Researcher: The target is a STAS domain-containing protein from Mycobacteriaceae.

Target sequence: MSAFEPPLPAGTQRVFRPDPTSFELREEHHRATLSACELPPTTVLVTIHGEIDATNSMALARYIEKRIGDARKLIVDLQTVEFFAASGFAALSNINVVCARRGVRWRLLAGPHVRRLLTICDPDRELPVAKASAKYSRTRPSDRKLLVGGYH

Starting binder: MKDTEEKLEKAMEQFMKFKKRVKEKGEMTDDDEEELIEILEAMSKFSIQLERALRKAEEEENE

Modeller: Every structure here, like every gain, loss or tie, is a computed estimate rather than a measurement.

Researcher: What do the binder mutations M12L, E33K and I37T do?

Modeller: The modelled interface deteriorates sharply, leaving no reliable placement. Originally, Met12 in helix 1 grazes target Pro18, while in helix 2, Glu33 forms salt bridges with target Lys73 and Arg107, and Ile37 rests on target Leu109. Charge repulsion at position 33 is a plausible cause, though no mutation is isolated.

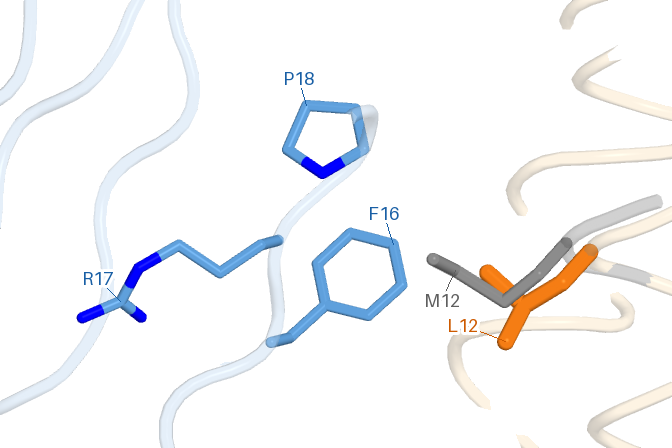
M12L overlaid on the earlier pose near target Phe16, Arg17 and Pro18, with the old side chain gray, the new orange and target residues blue. Only one of the repeated predictions is pictured each time, with dashes for its possible hydrogen bonds; the description keeps to bonds found in a majority of the models.

Researcher: What about E33I with L36F, both in helix 2?

Modeller: This candidate is far inferior by the score. Ile33 gives up the salt bridges. Phe36 keeps leucine's contacts with target Leu39 and Ile75 and reaches target Leu45, which binder Phe15 loses. Lost charge pairing and crowding may both matter.

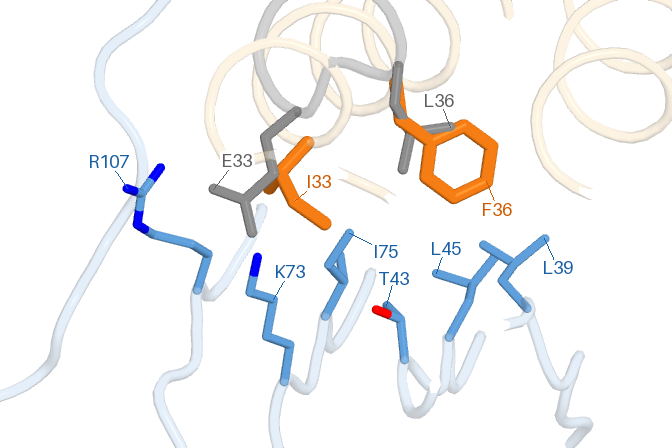
L36F and E33I with target Leu39, Leu45, Lys73, Ile75 and Arg107.

Researcher: And M12Q with A53L?

Modeller: The pair is predicted to be beneficial and becomes the incumbent, the design to beat. Position 12 trades a glancing contact with target Pro18 for one with Asp19, and binder Met43 leaves that proline. Position 53, in helix 2, has no stable target contact either way. The contacts do not explain the gain.

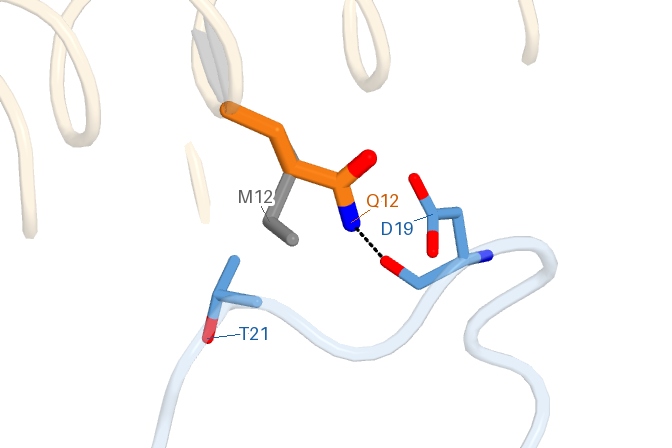
M12Q near target Asp19 and Thr21, with the old binder overlaid on the new pose.

Researcher: How do M16N, K19L and L40E fare?

Modeller: They are expected to hurt. The binder shifts: in helix 1, position 16 moves from target Ser22 to Pro18, and Leu19 adds contacts with target Asp19 and Cys37. In helix 2, Glu40 inherits leucine's place against target Leu45 and Leu109, close to target Asp77. An acid probably suits neither those hydrophobic neighbours nor the like charge.

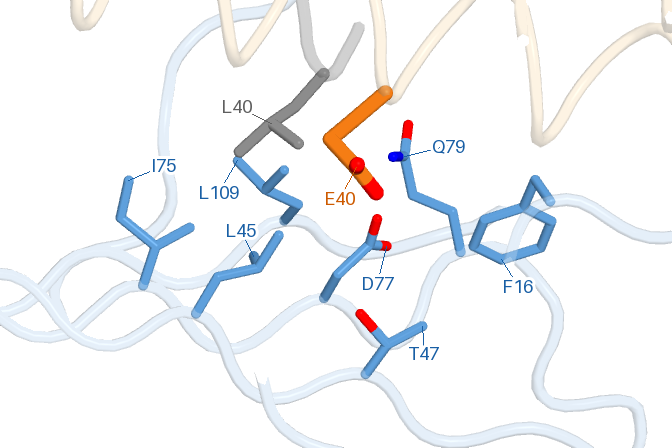
L40E among target Leu45, Asp77, Gln79 and Leu109.

Researcher: What happens with L36Y and E38T?

Modeller: The candidate is predicted to bind much worse and cannot be placed with confidence. In the incumbent, Leu36 lies against target Leu39, while Glu38 only brushes target Tyr136. Tyrosine may be too bulky at position 36, as phenylalanine may be.

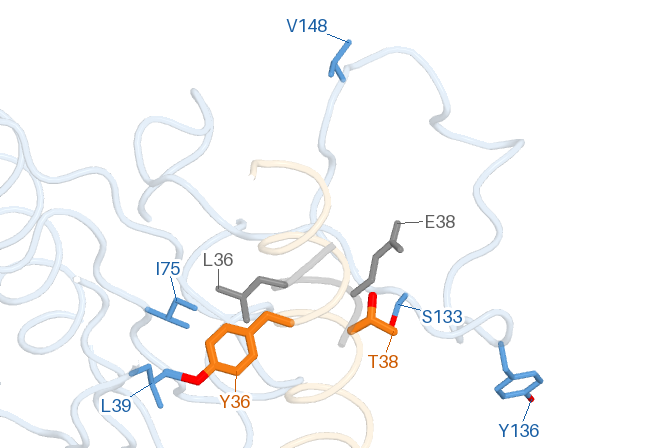
L36Y and E38T with target Leu39, Ile75, Ser133 and Tyr136.

Researcher: And E41Q, K45F and E51R, along helix 2?

Modeller: The modelled interface improves, giving a new incumbent. Position 41 moves its hydrogen bond from the backbone of target Ser133 to that of Lys131. Phe45 settles against target Tyr136, which lysine only skimmed, and Arg51 replaces an acid close to target Glu82. The pose shifts, and binder Glu9 pairs with target Arg17. Aromatic packing and relief of repulsion could both contribute.

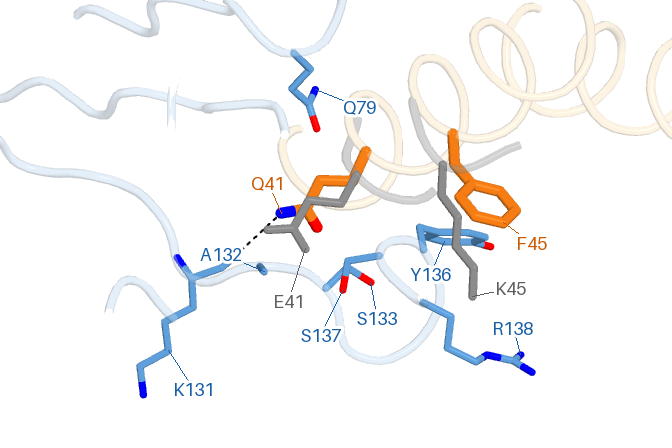
E41Q and K45F beside target Lys131, Ser133 and Tyr136.

Researcher: What if Q41E restores that glutamate, alongside Q49E?

Modeller: That is predicted to be neutral, so the incumbent stays. Glu41 bonds to the backbone of target Ser133 again, and position 49 has no lasting partner before or after. This suggests the previous gain owes more to K45F, E51R or both.

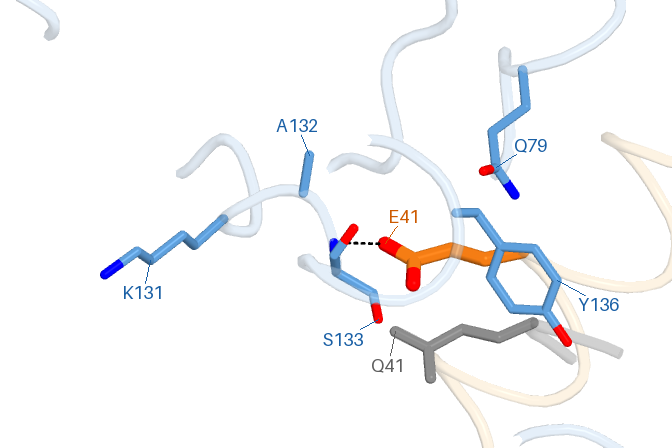
Q41E near target Lys131, Ser133 and Tyr136.

Researcher: How about F15V, M28Q and E34D?

Modeller: They are expected to hurt badly. Phe15, in helix 1, nestles against target Pro20, Thr21 and Leu45, whereas valine holds none of them. In the loop, Gln28 swaps packing for a hydrogen bond with target Thr43, and Asp34 preserves the salt bridge to target Arg107. Losing the ring seems the likeliest cause, as binder Glu9 and Met16 also lose contacts.

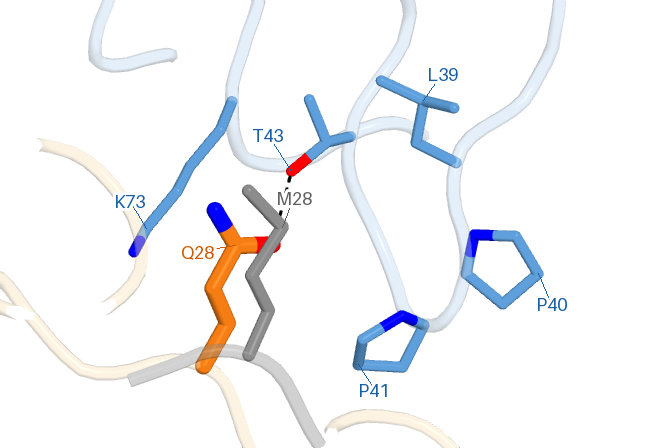
M28Q with target Leu39, Thr43 and Lys73.

Researcher: What of E33R, F46P and R52P?

Modeller: The modelled interface deteriorates greatly. Glu33's salt bridges to target Lys73, Arg105 and Arg107 give way to an arginine beside that lysine. Pro46 loses phenylalanine's contact with target Tyr136, Pro52 loses arginine's bridge to target Asp143, and the binder moves. Prolines also tend to break helices, so charge reversal may be only part of the cause.

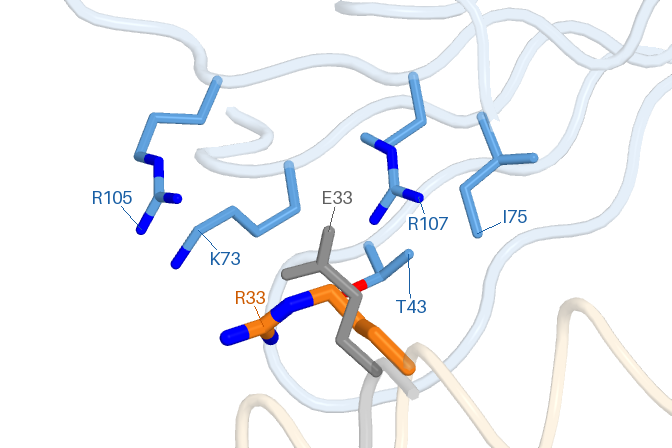
E33R with target Lys73, Arg105 and Arg107.

Researcher: And F15Y with L36K?

Modeller: The pair is predicted to be strongly deleterious, and no dependable pose emerges. Phe15 had rested on target Pro20, Thr21 and Leu45, and Leu36 on target Leu39 and Ile75. Burying a hydroxyl or a charge against this largely nonpolar surface is probably costly.

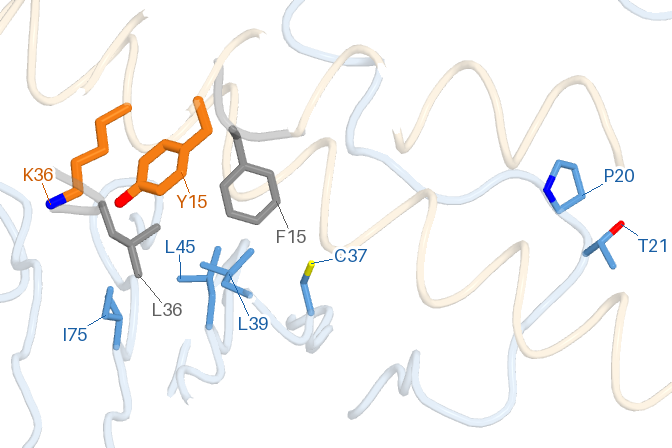
F15Y and L36K among target Pro20, Thr21, Leu39, Leu45 and Ile75.

Researcher: What do E33Y and L50D give?

Modeller: A candidate that is inferior by the score. Tyr33 lies along target Lys73, Ile75, Arg105 and Arg107 and hydrogen-bonds to the target backbone, but forfeits the salt bridges. Position 50, previously unengaged, now pairs with target Arg14. The added contacts may not repay the lost charge pairing, and aspartate may also weaken helix 2.

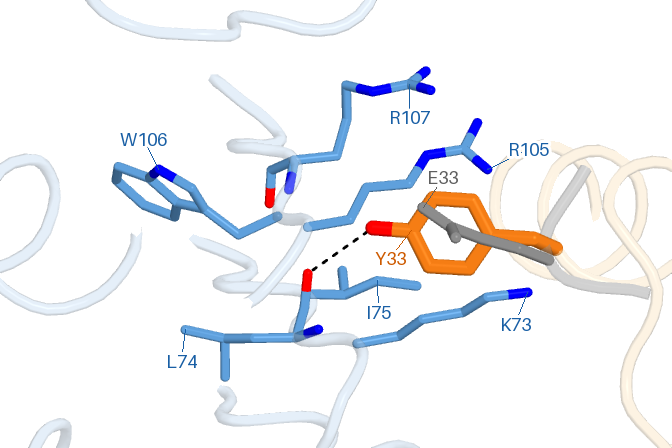
E33Y beside target Lys73, Leu74, Ile75, Arg105 and Arg107.

Researcher: How do E5N, I37M and L40F compare with the incumbent?

Modeller: That candidate is predicted to bind far worse. Position 5 stays unengaged. Met37 and Phe40 retain target Leu109 and add target Ile75 and Asp77, respectively. However, binder Leu36 loses target Leu39, and binder Glu34 its bridge to target Arg107. The longer or bulkier side chains may disturb a close fit against the target's strands.

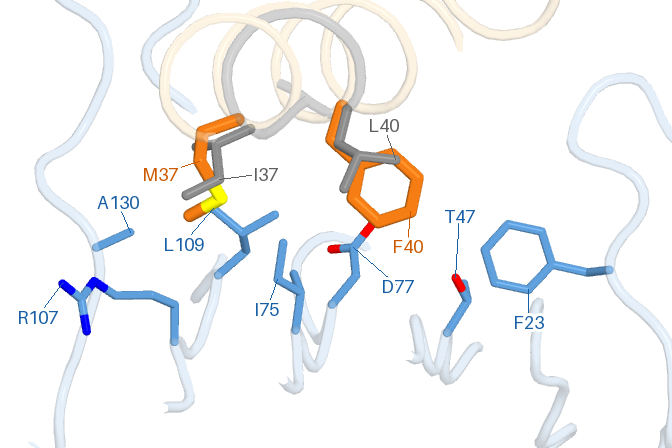
L40F and I37M with target Ile75, Asp77, Arg107 and Leu109.

Researcher: What about S44G and S47A, in helix 2?

Modeller: These are expected to help, and the candidate becomes the incumbent. Ser44 had leaned on target Gln79, which glycine merely grazes, while Ala47 gains a faint contact with target Thr80. Smaller side chains without hydroxyls might sit more easily by this target loop, but the contacts offer little explanation.

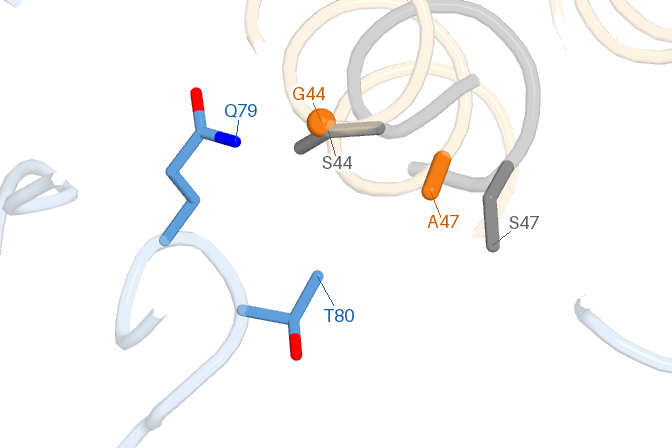
S44G and S47A beside target Gln79 and Thr80.

Researcher: And K23F with E61G?

Modeller: The modelled interface is about as good as before, so neither is kept. In helix 1, Phe23 maintains lysine's contact with target Pro40 and adds Leu39. Binder Met28 also gains that leucine while binder Leu36 loses it, perhaps an even trade. Position 61 has no consistent target contact either way.

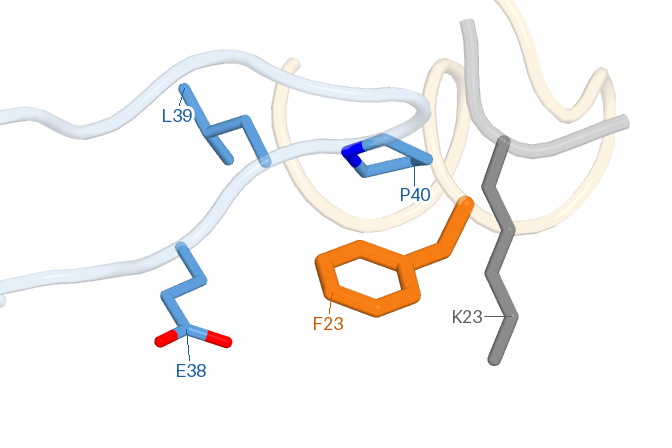
K23F near target Glu38, Leu39 and Pro40.

Researcher: What is the effect of G26Y, A47S and E58L?

Modeller: They are predicted to be highly deleterious, with no trustworthy placement. In the incumbent, Gly26 lightly touches target Pro41, Ala47 skims target Thr80, and Glu58 has no stable target partner. Such sparse contacts do not explain the drop, though the binder's loop may need glycine's flexibility.

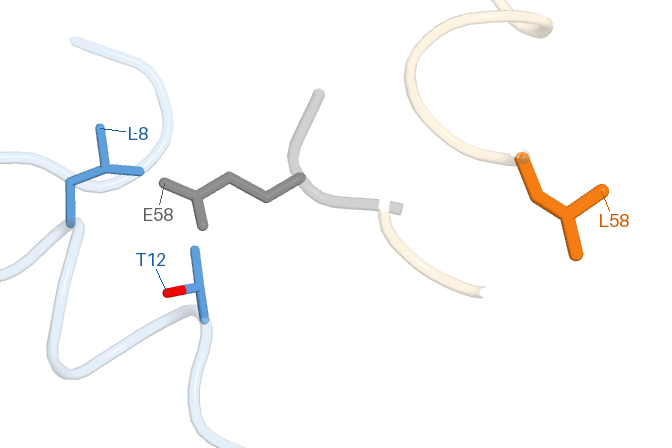
E58L overlaid on the earlier pose, with target Leu8 and Thr12.

Researcher: How does F15P with I48R do?

Modeller: It is far inferior by the score. Position 15 leaves target Pro20, Thr21 and Leu45 for target Val15 and Phe16. In helix 2, Arg48 exchanges isoleucine's contact with target Thr80 for target Pro112 and the backbone of Gln79. The pose shifts, and binder Glu9 and Gln12 lose their partners. Proline plausibly distorts helix 1 besides removing the aromatic ring, but its effect is not isolated.

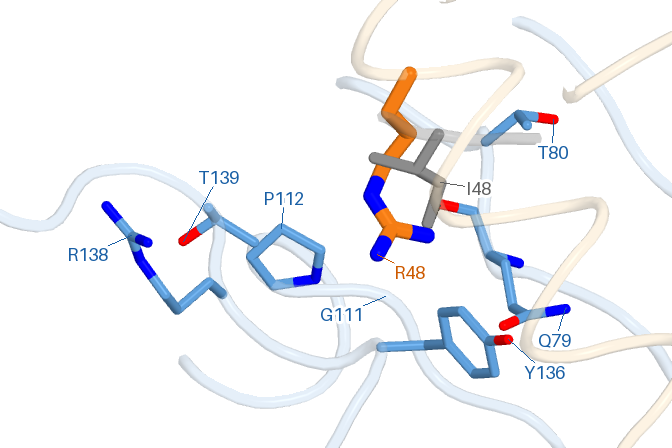
I48R with target Gln79, Thr80 and Pro112.

Researcher: Which design is best overall?

Modeller: The incumbent carrying M12Q, E41Q, S44G, K45F, S47A, E51R and A53L. It is far superior to the start by the score, and its interface is predicted with confidence.

Final binder: MKDTEEKLEKAQEQFMKFKKRVKEKGEMTDDDEEELIEILQAMGFFAIQLRRLLRKAEEEENE

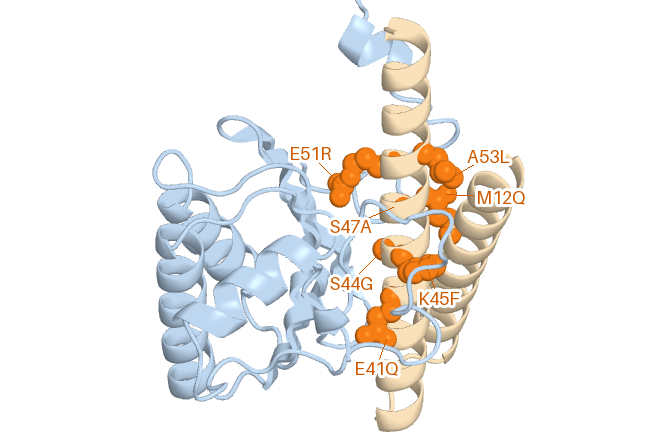
The final complex, with the target pale blue, the binder pale orange and side chains that differ from the start as orange spheres.

Researcher: What does this target want from a binder?

Modeller: The predictions favor a closely fitted hydrophobic centre: binder Phe15 against target Pro20, Thr21 and Leu45, binder Leu36 against target Leu39 and Ile75, and binder Leu40 against target Leu45 and Leu109. Beside it they favor acids, with binder Glu33, flanked by Asp30 and Glu34, facing target Lys73, Arg105 and Arg107.

Further along helix 2, they favor aromatic rings at 45 and 46 against target Tyr136, small residues at 44 and 47, and arginines at 51 and 55 opposite target Glu82. Position 41 appears to accept glutamine or glutamate.

Because the mutations come in groups, individual preferences remain inferences. Still, the predictions argue against removing the acid at 33, replacing Phe15, adding bulk or charge at 36 or 40, and putting proline into either helix.